# Shaping a minibinder against a KTSC domain

The target was a KTSC domain-containing protein from Photobacterium.

Target sequence: MIDWVIVSSDLIKKIGHDVTNDCLYIDFSQRDEYEVYANVSLYAFYHFSLATSIDEYYQQVIRSSYSLKH

Starting binder: DNKAKIAVDAVRDKKTGEKVVKIFVAGKFSEENAIKLHKLLQKRVKEKFGVDKVVVAIEDEENPDEGFSVEEAVKRAIEKLKKSEKLKKLLQ

Predicted structure:
Amino acid sequence: MIDWVIVSSDLIKKIGHDVTNDCLYIDFSQRDEYEVYANVSLYAFYHFSLATSIDEYYQQVIRSSYSLKH
Amino acid sequence: DNKAKIAVDAVRDKKTGEKVVKIFVAGKFSEENAIKLHKLLQKRVKEKFGVDKVVVAIEDEENPDEGFSVEEAVKRAIEKLKKSEKLKKLLQ
Repeated sequence: MIDWVIVSSDLIKKIGHDVTNDCLYIDFSQRDEYEVYANVSLYAFYHFSLATSIDEYYQQVIRSSYSLKH
Repeated sequence: DNKAKIAVDAVRDKKTGEKVVKIFVAGKFSEENAIKLHKLLQKRVKEKFGVDKVVVAIEDEENPDEGFSVEEAVKRAIEKLKKSEKLKKLLQ
């Protein structure tokens, strides 16, 4: 259902992908909340998971390029 | 039997000039062991190869049937990096 990957980040603990709905889940390191972004392909998910700076990619690409669902 | 699947890459960051190693581990580790593996890979790979940054992504398994060995995964990742032509060129 959701494929989770632990990433190299101080801000983000892990990211998940729901292949059925093409949704990206973000689980943060220091918070009990999570975010869900729409229309994130599996390719974009893995590209994010191995970005040179996960935190920079999140702030500059994810938040600006995809629609927050939750 | 199944061992963790490991993919490695090595790049130079165009913006910073940093030497970056990227490691993806598909091994179905528990969250606790994935965190341990993450820390060990960053430490061991930086020490061994002298790169500026190590980016690691590890598949997380909520209920793994068997834990994969963290130390075995580290050893195998280093072995793959030793054979990596991209890393060899990056370190020249």

All structures and binding effects described here were computed, not measured.

## Around target W4, I6 and S8

The first design carried the binder swaps A4P and H38L, and the predicted effect was positive. On helix 1, H38 had touched target V7 and S8, hydrogen-bonding to the serine. Leucine instead settled against the hydrophobic target residues I6 and V7. Binder A34 also reached I6, while binder D60 lost its salt bridge to target K14. Loop position 4 made no lasting contact either way, but neither swap could be credited alone. Both were kept.

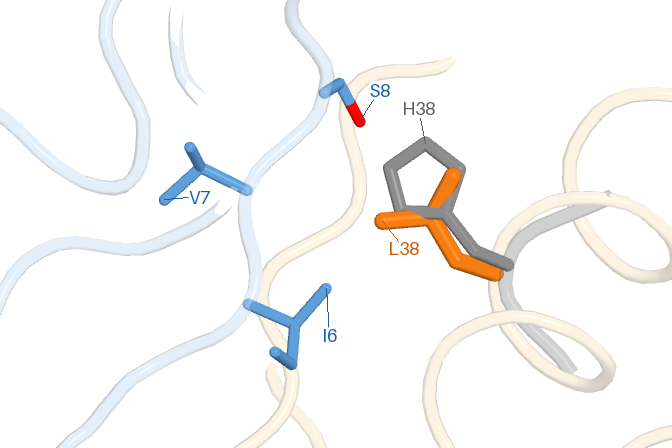
H38L beside target I6, V7 and S8, with the old side chain in gray, the new one in orange and target residues in blue. Throughout, dashed lines are the polar contacts of just the one model drawn; a bond that most other predictions lack is treated as absent in the text.

Adding V20I and D60Y had a positive predicted effect. On strand 3, Y60 retained the backbone hydrogen bond to target W4, lay against W4 and I6, and hydrogen-bonded to target K14. Tyrosine plausibly suited this mixed patch by offering both a ring and a polar tip. On strand 2, I20 touched target T52 as valine had. Nearby contacts rearranged, with binder I35 reaching target I6 and binder E59 meeting target V5 and Y46. Both swaps joined the best design so far.

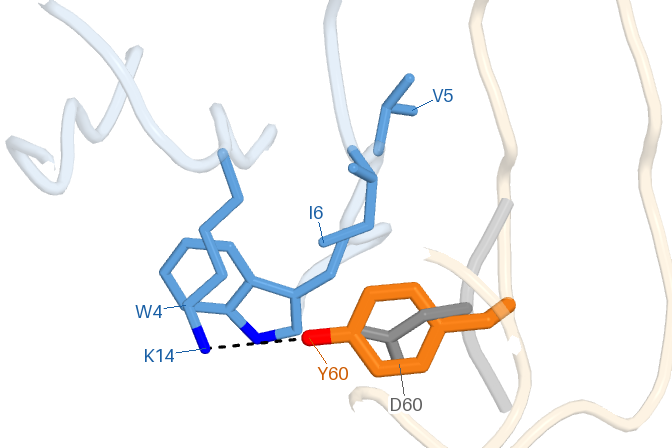
D60Y among target W4, V5, I6 and K14.

With L38W and V56W, the predicted effect was strongly negative. Binder position 38 lost its hold on target I6 and V7. On strand 3, W56 covered those residues and hydrogen-bonded to target S8, but the backbone pairing with S8 disappeared, as did the bond from binder Q42. The bulky rings may have crowded this stretch. Neither was kept.

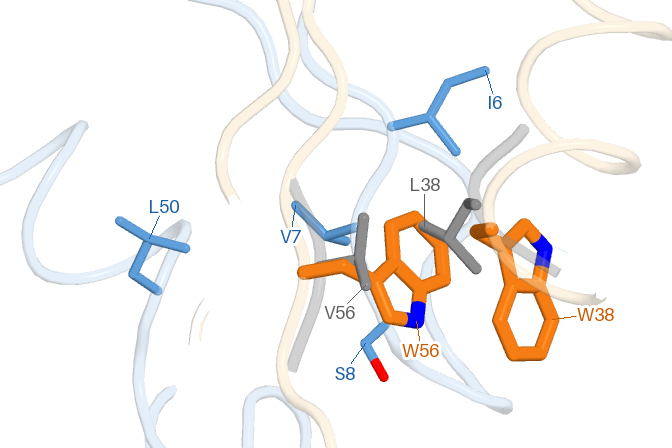
V56W and L38W near target I6, V7, S8 and L50.

K3L and V11F were about neutral in prediction and were left out. Binder loop position 3 still had no stable partner, and F11, on strand 1, only grazed target T52. The added hydrophobic surface apparently found little to cover.

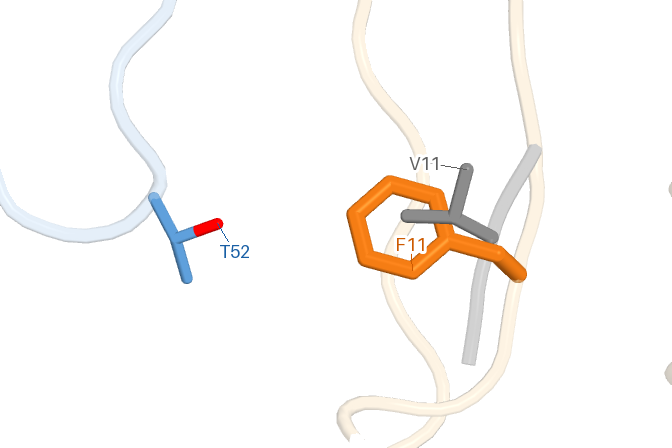
V11F beside target T52.

## Strand 3 and helix 1

For I35A with A57P, the predicted effect was negative relative to the best design so far. On helix 1, alanine scarcely reached target I6, where isoleucine had rested. On strand 3, A57 had nestled against target S49 and L50, which proline only brushed, and neighbouring V56 lost its backbone pairing with target S8. Proline's constrained backbone often distorts strands, though the shorter side chain at 35 could also have mattered. Both were dropped.

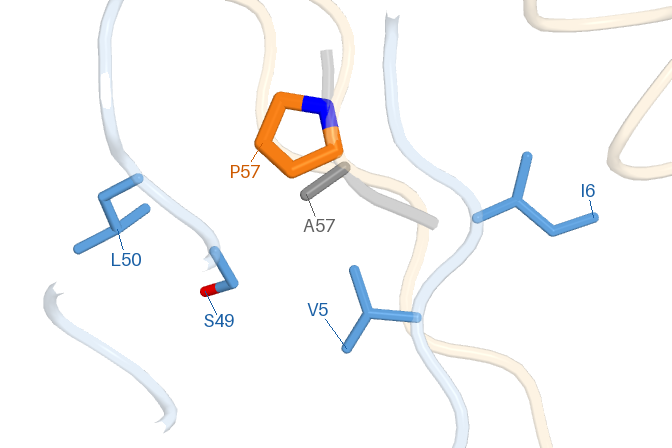
A57P among target V5, I6, S49 and L50.

V55T and A57Y had a strongly negative predicted effect and were discarded. Binder V55 had sat against target L50 and T52, close to A57, but the new design could not be placed reliably on the target. Tyrosine may have been too large for alanine's space, or threonine too polar beside L50; there were no trustworthy contacts to settle it.

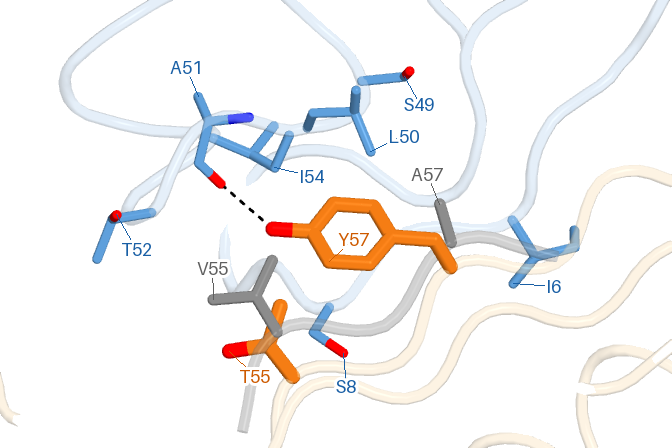
A57Y and V55T with target I6, S8, S49, L50 and T52.

Pairing L38H with F68H left the prediction essentially unchanged, so neither was adopted. The restored binder H38 touched target I6, V7 and S8 and hydrogen-bonded to S8 and the V7 backbone, while loop position 68 stayed out of steady contact. Histidine thus seemed a workable alternative, a reason not to attribute the first design's gain simply to leucine.

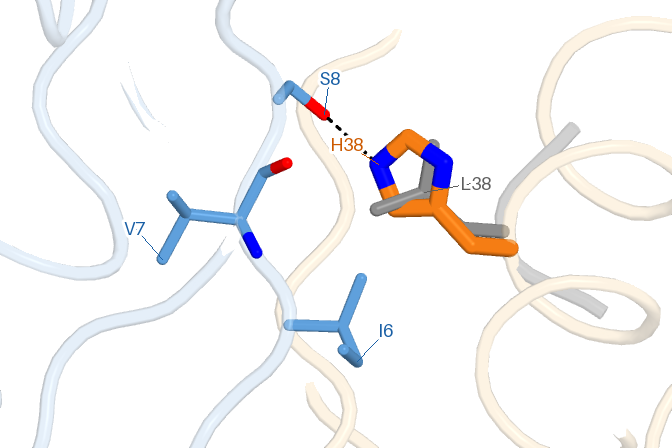
L38H beside target I6, V7 and S8.

The predicted effect of K22L with E31Q was strongly negative. On strand 2, K22 had hydrogen-bonded to the backbone of target L50, which a leucine side chain cannot do. On helix 1, E31 had formed salt bridges with target K13 and K14, whereas uncharged glutamine managed only a hydrogen bond to K14. Binder Y60 also lost its bond to K14. Either loss of charge could have been costly, and both swaps were rejected.

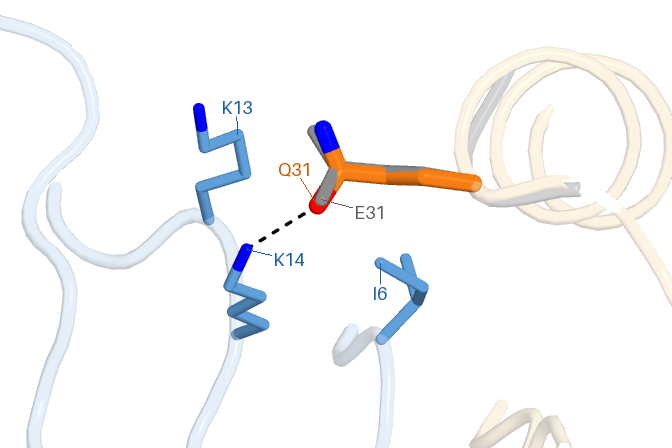
E31Q near target I6, K13 and K14.

I20V and L38V together had a roughly neutral predicted effect. Binder V20 still touched target T52. V38 kept target I6 but lost V7, while binder A34 reached I6 and binder F24 reached target L50. Both positions seemed to tolerate a smaller side chain, but the best design so far stayed as it was.

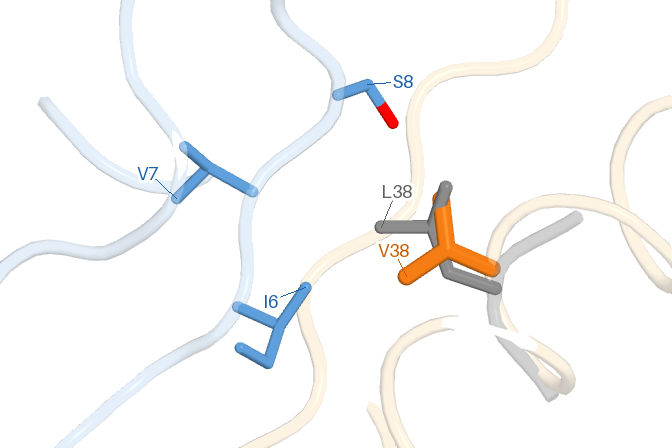
L38V beside target I6, V7 and S8.

A design with I23V and I58R came out strongly negative in prediction and was set aside. Binder I23, on strand 2, had only skimmed target L50, while I58 had paired its backbone with target I6. No dependable bound arrangement emerged, so contacts could not explain the result. A long, charged arginine might have unsettled strand 3 or the binder's fold.

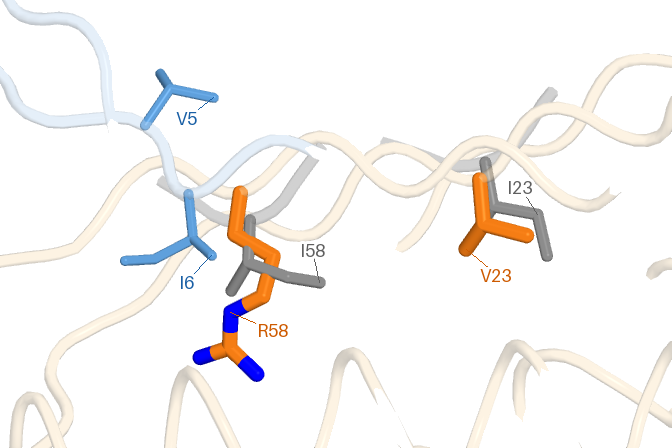
I58R and I23V with target V5 and I6.

V56E and Y60M gave a negative predicted effect and were not retained. Both positions preserved their backbone bonds, and methionine still lay against target W4 and I6, but tyrosine's hydrogen bond to target K14 was gone. Binder E56 added a bond to target S8 as binder Q42 lost its own. The missing tyrosine hydroxyl or the rearrangement around S8 could have accounted for the decline.

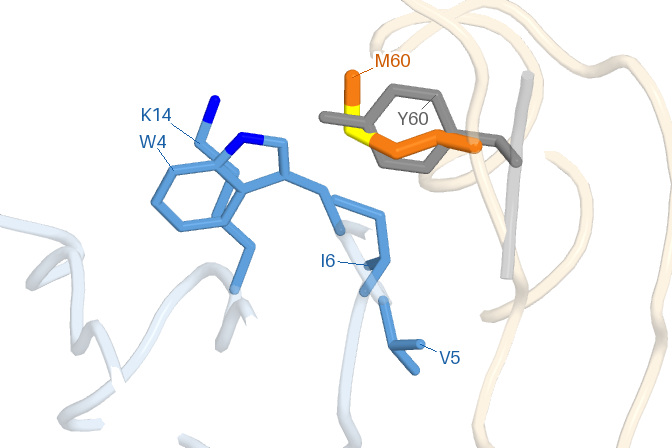
Y60M among target W4, V5, I6 and K14.

## Around target Y46, L50 and T52

When V55Y was combined with I58V, the predicted effect was strongly negative. Binder V58 maintained the backbone bond to target I6, but Y55 touched only target T52, giving up L50. Binder A57 came away from target S49 and L50, and binder K53 lost its bond to the T52 backbone. This pattern suggested that the large ring had wedged the surfaces apart, although it was not tested alone. The pair was dropped.

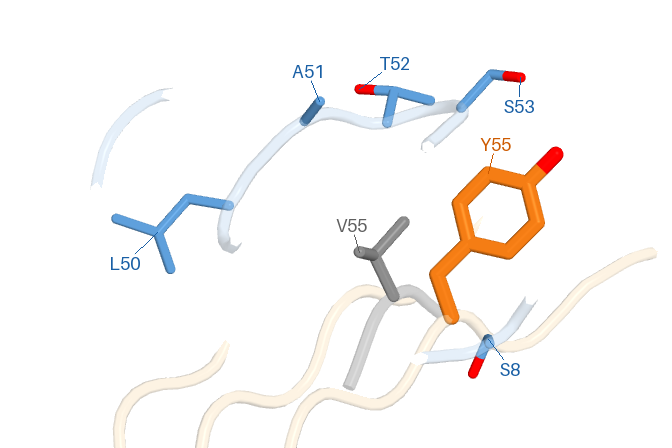
V55Y near target S8, L50, A51, T52 and S53.

The predicted effect was negative for I20L with K22E, and neither was carried forward. Binder L20 hardly reached target T52, and binder V55 lost contact with it. At position 22, the bond to the target L50 backbone vanished, probably because a charged glutamate cannot donate a hydrogen bond to a carbonyl as lysine can.

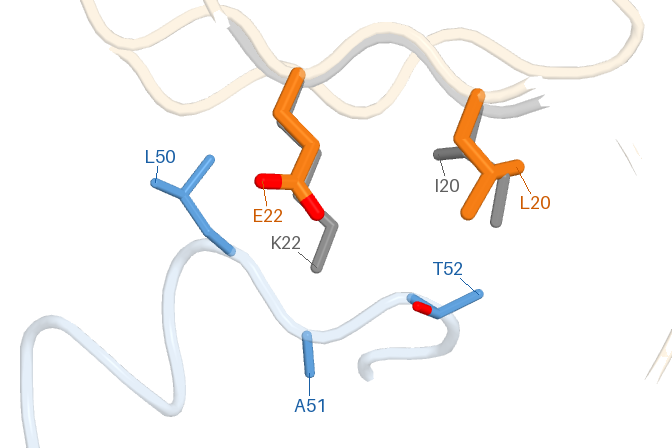
K22E and I20L beside target L50, A51 and T52.

K22R and K53A produced a strongly negative predicted effect. The binder's lysines had bonded to the backbone of target L50 and T52, respectively, and neither replacement held a stable contact. Binder I20 and V55 also left T52. Alanine has no side-chain donor, and arginine, despite keeping the charge, did not reproduce lysine's bond in this pairing. Both were rejected.

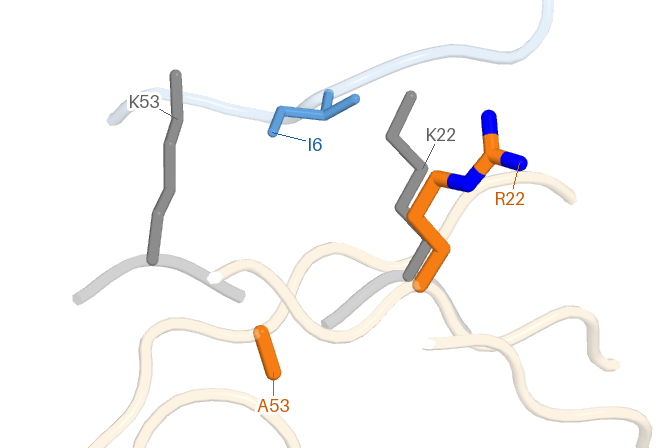
K22R and K53A with target I6, the old binder overlaid on the new pose.

For V56L and A57G, the predicted effect was negative, and the best design so far stood. Binder L56 preserved the backbone bonds to target S8, although binder Q42 lost its bond there. Glycine gave up alanine's snug contact with target S49 and L50. Removing that methyl group may have left a gap or loosened the strand.

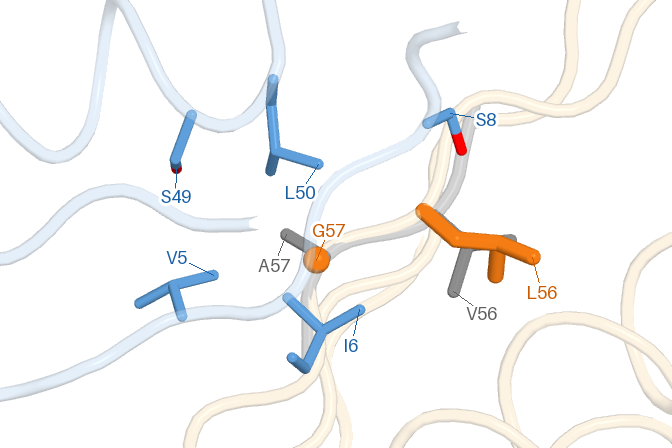
V56L and A57G among target V5, I6, S8, S49 and L50.

F24H with I35L made no appreciable predicted difference and was not adopted. On strand 2, F24 had rested against target Y46, whereas histidine only brushed Y46 and L50. Binder L35 took over isoleucine's contact with target I6. Close packing from position 24 therefore appeared dispensable.

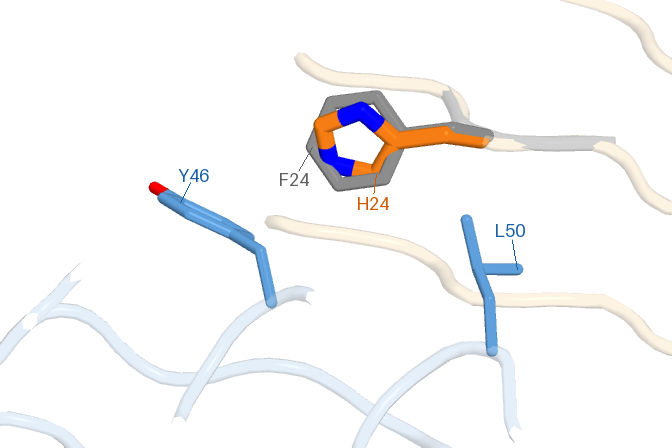
F24H beside target Y46 and L50.

## The whole interface

The best design overall carried A4P, V20I, H38L and D60Y, and its predicted effect relative to the start was strongly positive, with a confidently modelled interface.

Final binder: DNKPKIAVDAVRDKKTGEKIVKIFVAGKFSEENAIKLLKLLQKRVKEKFGVDKVVVAIEYEENPDEGFSVEEAVKRAIEKLKKSEKLKKLLQ

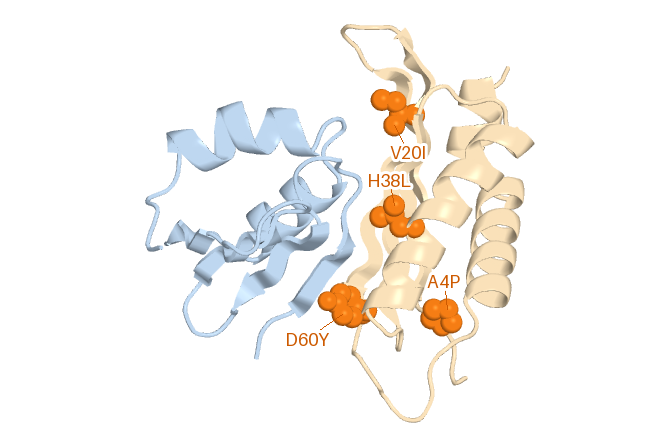
The final complex, with the target in pale blue, the binder in pale orange and side chains that differ from the start as orange spheres.

The predictions favored a binder whose strand 3 paired with target S8, I6 and W4 through the backbone at positions 56, 58 and 60. Compact hydrophobic side chains, V55 and A57, suited the surface around target L50, while Y60 combined packing with a hydrogen bond to target K14. They also favored an acidic binder E31 facing target K13 and K14, and lysines at 22 and 53 reaching the target backbone at L50 and T52.

Other binder positions allowed more choice: valine or isoleucine at 20, phenylalanine or histidine at 24, isoleucine or leucine at 35, and leucine, valine or histidine at 38. Because swaps came in pairs, individual blame remained uncertain, but the predictions argued against large aromatics at 55 to 57, proline or glycine at 57, arginine at 58, and giving up the polar contacts of K22, E31 and K53.